# Nanobody edits against a pyridoxamine 5'-phosphate oxidase domain protein

The target was the pyridoxamine 5'-phosphate oxidase N-terminal domain-containing protein from Cloacimonadota bacterium.

Target sequence: MTRELKKEIWSYFKDTNIVYLATSANNKPAVRPVTLIFHQDRFFIATGNKDAKIKQIKINNNIEFCLSISDGKNGGYIRGFGQAIFNEDIPTKKEIMDVFEYIKHFWKEPDDPGYILLEIKLAEIEYMKIGKMFARREKI

Starting nanobody, numbered sequentially rather than by an antibody scheme: DVQLVESGGGLVQPGGSLRLSCAASESILSNYLLAWYRQGPGEQRELVAVIDADGSIAYADSVKGRFTISRDNAKNMVYLLMSNLRPEDTAVYYCNRGRKSPWGQGTQVTVSS

Modelled complex:
Amino acid sequence: MTRELKKEIWSYFKDTNIVYLATSANNKPAVRPVTLIFHQDRFFIATGNKDAKIKQIKINNNIEFCLSISDGKNGGYIRGFGQAIFNEDIPTKKEIMDVFEYIKHFWKEPDDPGYILLEIKLAEIEYMKIGKMFARREKI
Amino acid sequence: DVQLVESGGGLVQPGGSLRLSCAASESILSNYLLAWYRQGPGEQRELVAVIDADGSIAYADSVKGRFTISRDNAKNMVYLLMSNLRPEDTAVYYCNRGRKSPWGQGTQVTVSS
């Protein structure tokens, strides 16, 4: 993927984004909306340790997310493909909690066992540019 | 990018109830992380309640047990039901999607002492 194309695609991610996250475990797919955090070119999801997606990711950490994009008239999307990694680094968990302050209302401390930070490591994207009829698939 | 509009504020007696509404100006934005904030006279804006994309909910300690956040995806609305209101709940209330999202005009809640 070219530097210019990556800059274009990455420009669609805000600090927090709504995406639909697909997981798969025991040959069964599941999908749900999640808040995708974009911070310093890294992607995270803050979630609870008892959430169903955590059980699924422990079995199979391959994931896809879909971000819808629009200019108000026409649509497109970005599909991200990769792995959800449990980021257990307390300094990283603290930084995310401090920057994305809403997390502190769910979990008070970065070492709270209920607080799970997933890091999404992307390997590939599919980009349907707004108003185009064909998607592009690009390795990262 | 998405403009949020707050409504439902007003004057209420201590112990009373109000329901605030948060509407999006664009098409349906169901499942967005949405939070209610408030700013009292001379105070900084503070988070009061949050509902995450997966329906998870959290409250500030000061309102826990008295306020209820909810979402109606069919109507593209988020609500804040405020019960047992106190004079210290007097503030302008805002709904927002989190950091760097634009702030709306807010809705004034006044609890007469």

All structures were computed, so every effect on binding is a prediction, not a measurement.

## CDR1 and the CDR2 face

In round 1, binding was evaluated for L33Y, which was predicted to hurt it. The tyrosine lay against target Tyr102, as the CDR1 leucine had, but binder framework residue Leu47 lost its contact with that ring. The larger side chain may have disturbed a shared packing site.

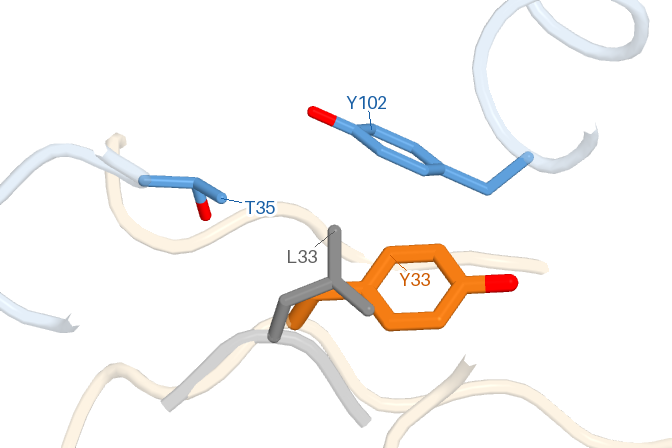
L33Y, with the old side chain in gray, the new one in orange, and target Thr35 and Tyr102 in blue. Dashes in these pictures mark polar contacts in a single prediction; the text follows the consensus of the predictions, so the two can differ.

As a variant of the parent, still the starting design, the round 2 combination of Y32I, D52Y, I57Y and R99I was a far weaker predicted binder. In the parent, Tyr32 touched target Ile18, Asp52 hydrogen-bonded to target Thr35, Ile57 grazed target Phe106 and Arg99 rested on target Val99. The variant could not be placed reliably, and no single edit could be blamed.

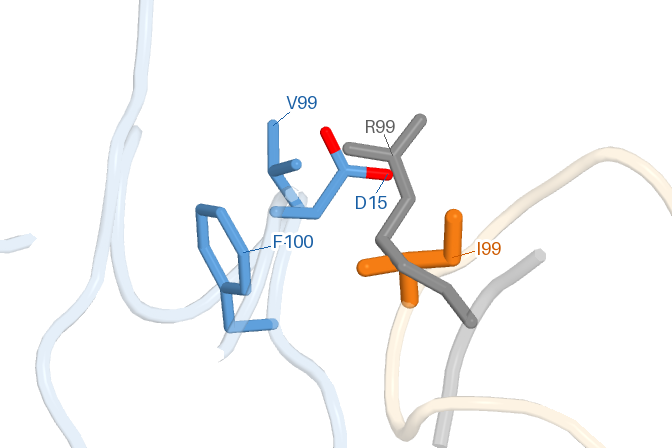
R99I beside target Asp15, Val99 and Phe100.

Round 3 evaluated S56T, and this binder was predicted to bind much more weakly than the parent. Ser56 in CDR2 had sat against target Phe106, whereas the variant had no dependable binding position. Threonine adds a methyl branch next to the backbone, which this spot may not have accommodated.

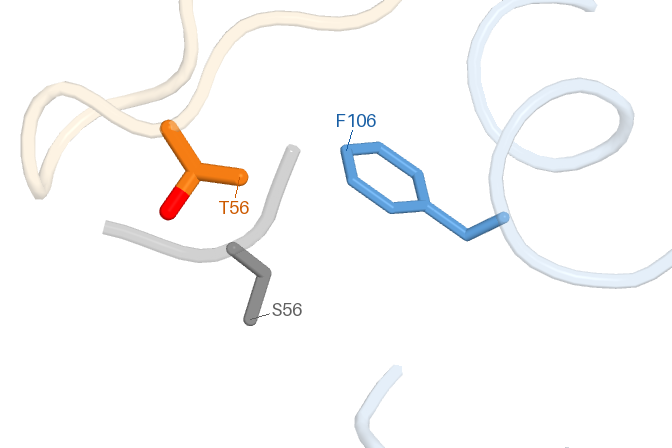
S56T beside target Phe106.

When D54Y was introduced in round 4, predicted affinity fell sharply. The edit removed a CDR2 negative charge from beside target Asp51, yet left the binding mode uncertain. Any relief from repulsion may have been outweighed by the difficulty of fitting an aromatic ring there.

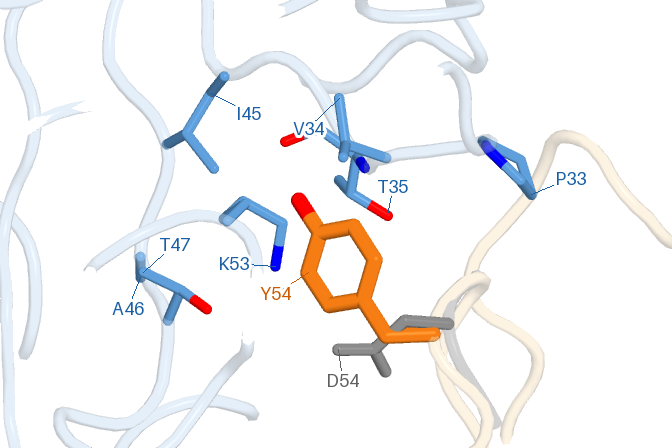
D54Y laid onto the parent's pose, near target Pro33, Val34, Thr35 and Lys53.

In round 5, A53D appeared to impair modelled binding severely. Binder Ala53 had fitted against target Pro33 and Val34, and no reliable arrangement emerged for the variant. A carboxylate is costly to bury and probably suited this nonpolar patch less than a methyl group did.

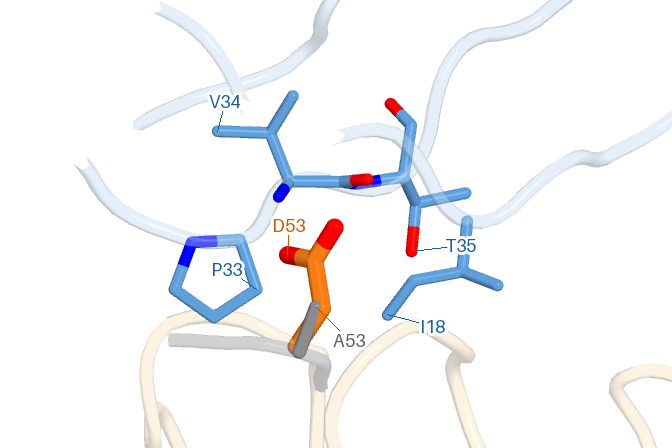
A53D laid onto the parent's pose, near target Ile18, Pro33, Val34 and Thr35.

In round 6, binding was evaluated for L33F, D52E, S56W and I57V, which together were predicted to hurt it greatly. The parent's Leu33 met target Tyr102, its Asp52 bonded to target Thr35, and its Ser56 and, faintly, Ile57 touched target Phe106. Enlarging three side chains may have crowded this face, although the variant's placement was too uncertain to tell.

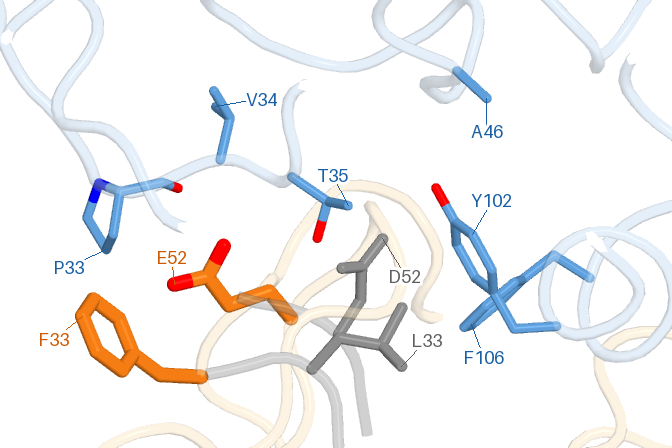
D52E and L33F near target Thr35, Tyr102 and Phe106.

## CDR3 and the neighbouring loops

As a variant of the parent, the round 7 design with I28T, L34M, I57T and K100N was a weaker predicted binder. Binder Ile28 and Leu34 had made no lasting target contact, and Ile57 only a marginal one, but Lys100 had formed a salt bridge with target Asp15. Losing that charge pair was one possible cause, though the edits were not separated and the new contacts were unresolved.

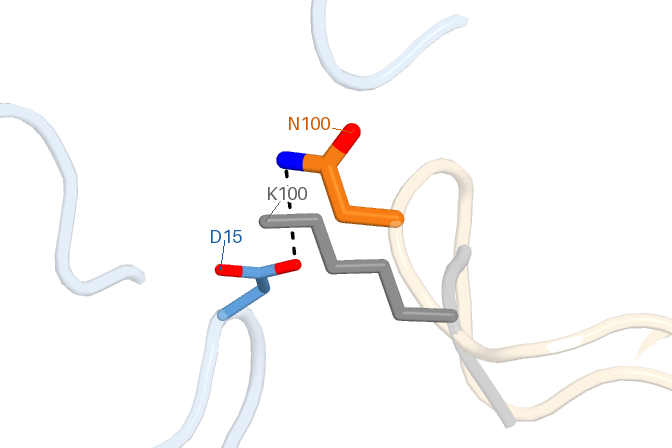
K100N beside target Asp15.

Round 8 evaluated Y32M, D52Y, Y59L and K100R, and this binder was expected to bind far more weakly than the parent. The replaced residues had contacted target Ile18, Thr35, His105 (only just) and Asp15, respectively. No trustworthy complex was obtained. Every set that replaced binder Asp52 fared poorly, but that edit was never made alone.

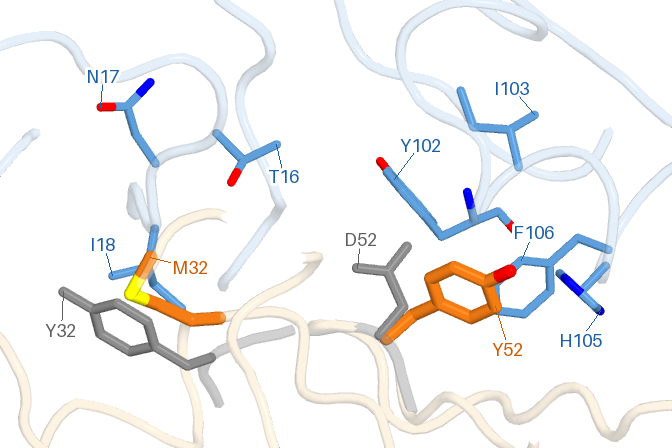
D52Y and Y32M laid onto the parent's pose, near target Ile18, Tyr102, His105 and Phe106.

When L34M and G98V were introduced in round 9, predicted affinity rose. Binder Gly98 had made no lasting contact, whereas Val98 lay against target Tyr102 and formed a backbone hydrogen bond to target Thr16. Binder Arg99 also gained a hydrogen bond to the backbone of target Val99.

Valine adds nonpolar surface and is less flexible than glycine, so it may have steadied CDR3. Binder residue 34 had no persistent target contact before or after, but an indirect contribution could not be excluded. Both edits were carried forward.

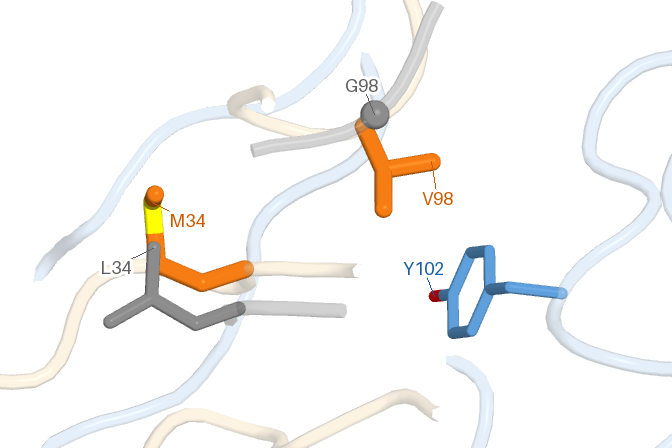
G98V and L34M, shown with target Tyr102.

In round 10, N31F appeared to improve modelled binding, and it joined the parent. Asn31 in CDR1 had been touching target Ile18 and Pro33, and phenylalanine kept the same partners. Both are nonpolar, so an aromatic ring probably matched them better than an amide, which gives up hydrogen bonds to water when buried.

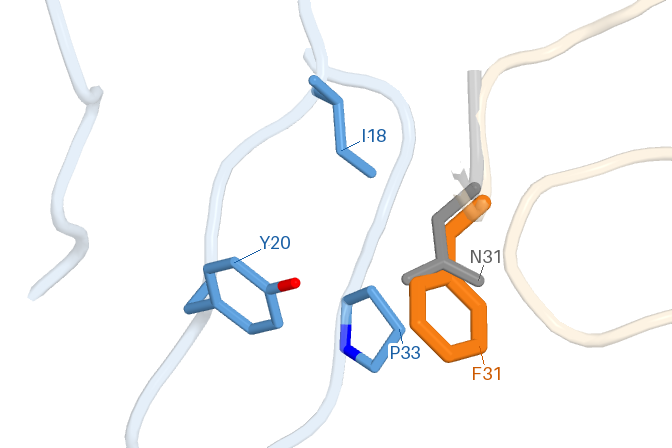
N31F beside target Ile18, Tyr20 and Pro33.

In round 11, binding was evaluated for D54E, S56N, I57V and K100N, which together were predicted to help it greatly. Binder Glu54 remained near the like-charged target Asp51, but it also lay against target Arg32 and formed a salt bridge with target Lys53, plausibly through the reach of its extra methylene. Binder Asn56 kept the contact with target Phe106, which residue 57 still only brushed.

In this parent, Lys100 had merely skimmed target Lys14 and Thr16, so there was no longer a salt bridge to lose, unlike in round 7. Its replacement, Asn100, settled against target Lys14 and hydrogen-bonded to the backbone of target Thr16. Elsewhere, binder Asp52 lost its bond to target Thr35, binder Val98 left target Tyr102, and binder Arg99 left target Thr16. All four edits were carried forward, with their individual shares unknown.

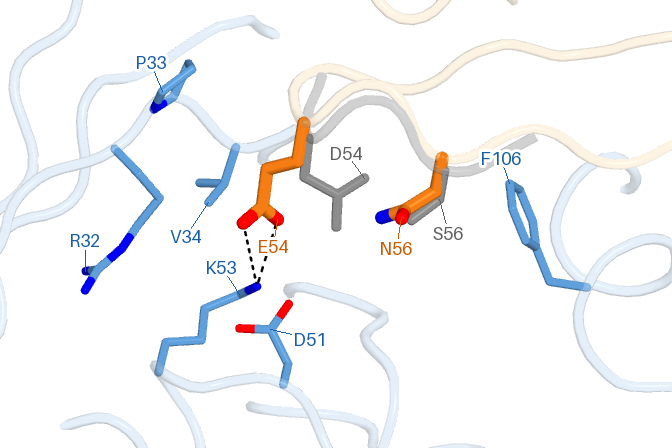
D54E and S56N near target Arg32, Asp51, Lys53 and Phe106.

As a variant of this new parent, the round 12 design with L33F, V57I, Y59S and N100S was a much weaker predicted binder. Binder Leu33 had nestled among target Thr16, Thr35 and Tyr102, while Val57 and Tyr59 of the binder were peripheral. Phenylalanine may have been too bulky, or serine too short to keep the bond to target Thr16, but the variant gave no reliable geometry to check.

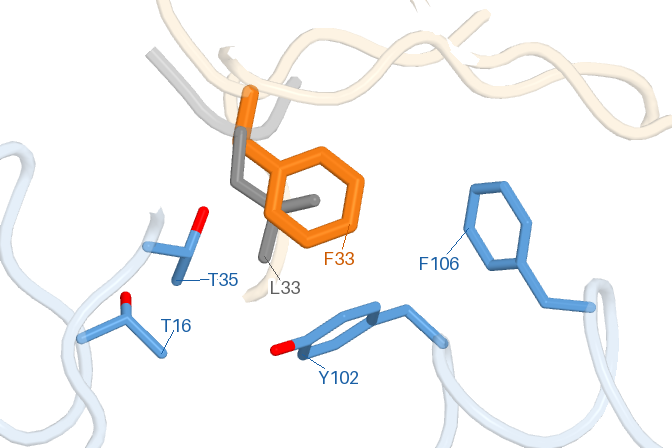
L33F among target Thr16, Thr35, Tyr102 and Phe106.

Round 13 evaluated L33G, V50W, R99F and N100I, and this binder was computed to bind far more weakly than the parent. Its position on the target was undetermined. The edits removed the binder's Leu33 side chain and enlarged its Val50, which had touched target Tyr102 and Phe106. They also put nonpolar groups where CDR3 had made a salt bridge to target Asp15 and a hydrogen bond to target Thr16. Any of these changes could have contributed.

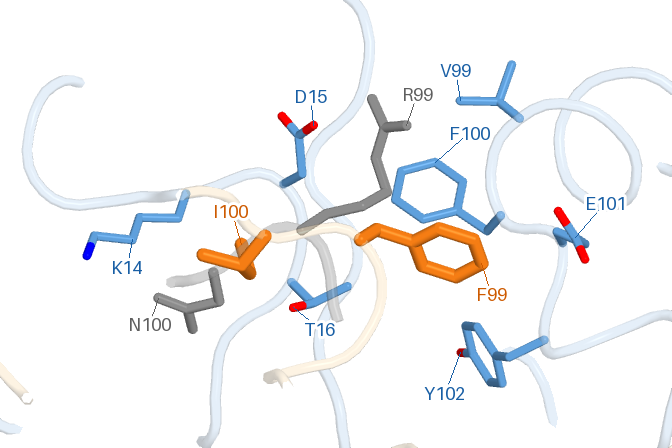
R99F and N100I laid onto the parent's pose, near target Lys14, Asp15, Thr16 and Phe100.

When F31K and R99S were introduced in round 14, predicted affinity dropped steeply. No dependable binding mode remained. Lysine brought a charge to the position facing target Ile18 and Pro33, while serine could not reproduce arginine's salt bridge to target Asp15 and offered less surface to target Phe100. Either mismatch could have accounted for the loss.

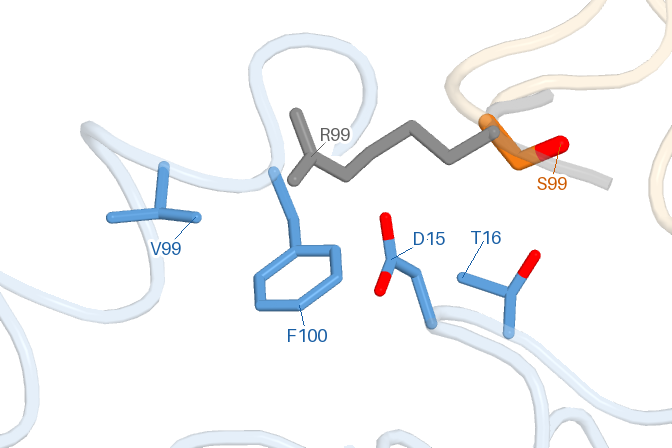
R99S beside target Asp15, Thr16, Val99 and Phe100.

## CDR1 packing and the CDR2 edge

In round 15, Y32W, L33M, Y59H and R97Q together appeared to impair modelled binding severely. Binder Trp32 still touched target Ile18, and binder Met33 kept target Thr35 and Tyr102 but lost Thr16. Binder His59 remained marginal, and Gln97 gave up the arginine's faint touch on target Thr16.

Target Tyr102 lost binder Val50 and regained binder Val98, while binder Arg99 bonded to the backbone of target Val99. Looser packing around binder residue 33 may have mattered, but these mixed changes did not explain so large a loss.

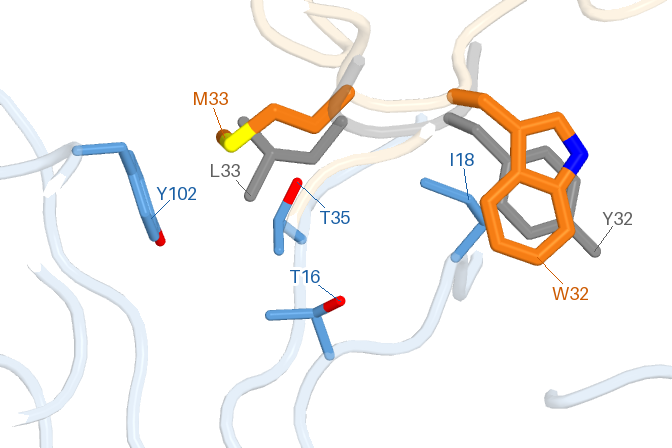
L33M and Y32W near target Thr16, Ile18, Thr35 and Tyr102.

In round 16, binding was evaluated for V57I, which was predicted neither to help nor to hurt it. Both side chains only grazed target Phe106, and the parent kept valine. This reversal suggested that I57V had contributed little in round 11.

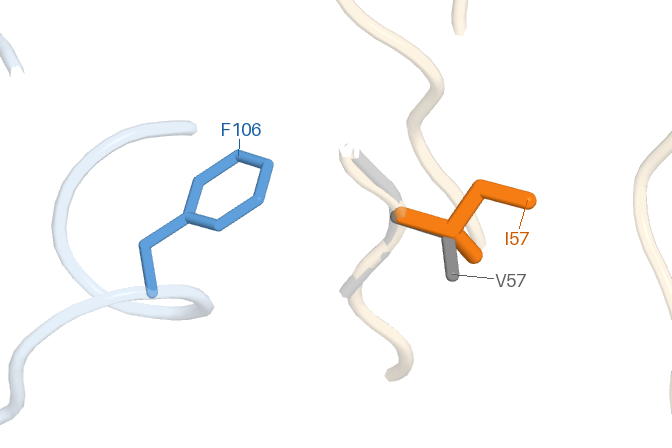
V57I beside target Phe106.

As a variant of the parent, Y32I in round 17 was a far weaker predicted binder. Isoleucine touched target Ile18 as tyrosine had. Binder Val98 even gained contact with target Tyr102, and binder Arg99 a bond to the backbone of target Val99. The contacts therefore did not explain the result, although the tyrosine may have helped shape CDR1.

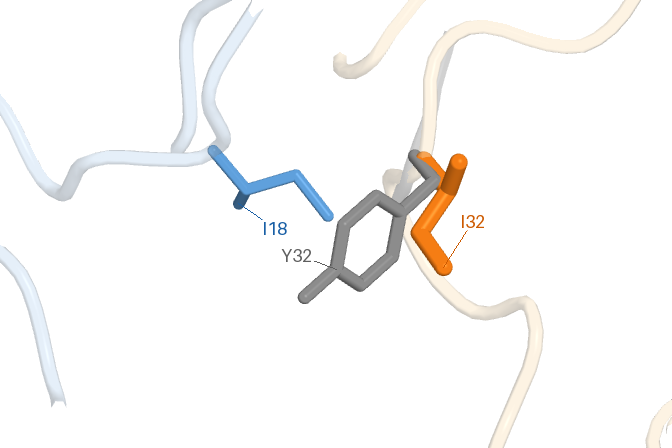
Y32I beside target Ile18.

Round 18 evaluated L33P, and this binder was predicted to bind much more weakly than the parent. Proline retained target Thr35 but lost target Thr16 and Tyr102. Binder Val98 also lost its backbone bond to target Thr16, binder Asn100 its contact with target Lys14, and binder Asp61 its salt bridge to target Lys108.

New contacts from binder Asp52 to target Phe106 and from binder Val98 to target Tyr102 did not compensate. Proline's short reach and constrained backbone probably disturbed the fit well beyond the edited site.

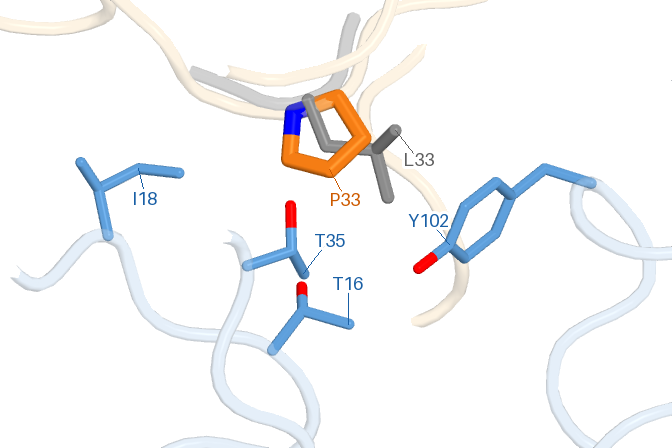
L33P among target Thr16, Ile18, Thr35 and Tyr102.

## The whole interface

The best design overall came from round 11 and was predicted to bind far better than the start, with a confidently modelled interface. It carried N31F, L34M, D54E, S56N, I57V, G98V and K100N.

Final sequence: DVQLVESGGGLVQPGGSLRLSCAASESILSFYLMAWYRQGPGEQRELVAVIDAEGNVAYADSVKGRFTISRDNAKNMVYLLMSNLRPEDTAVYYCNRVRNSPWGQGTQVTVSS

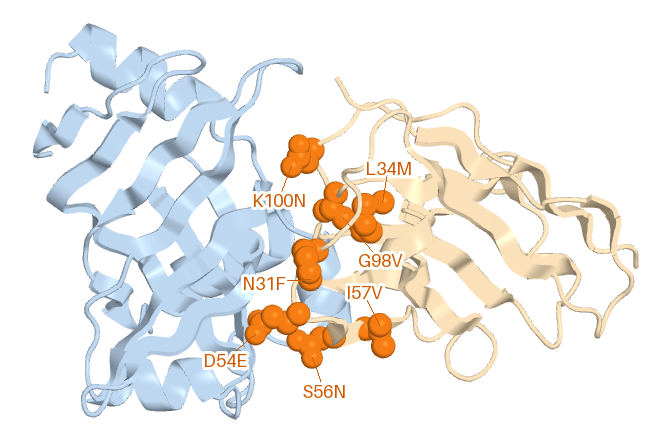
The final complex, with the target in pale blue, the binder in pale orange and the side chains that differ from the start as orange spheres.

The predictions favored closely fitted, largely nonpolar side chains on two target patches. Target Ile18, Pro33 and Val34 were covered by binder Phe31, Tyr32 and the small Ala53, each preferred over the alternative in a single-edit comparison. Target Tyr102, His105 and Phe106 were covered by the binder's aliphatic Leu33, Leu47, Val50 and Ala58, with Asn56 alongside. Binder position 57 accepted valine and isoleucine about equally.

Around these patches, the predictions favored polar partners of suitable reach: binder Glu54 for target Lys53, binder Arg99 for target Asp15, and binder Asp61 for target Lys108. In CDR3, the Val98 backbone and Asn100 supplied hydrogen bonds to target Thr16. These preferences were less certain because they rested on grouped edits or on contacts alone.

The predictions disfavored tyrosine or proline at binder position 33, isoleucine at 32, aspartate at 53, tyrosine at 54 and threonine at 56. Every combination that replaced binder Tyr32, Leu33, Asp52 or Arg99 also fared much worse, so the favored design kept those residues and improved the fit around them.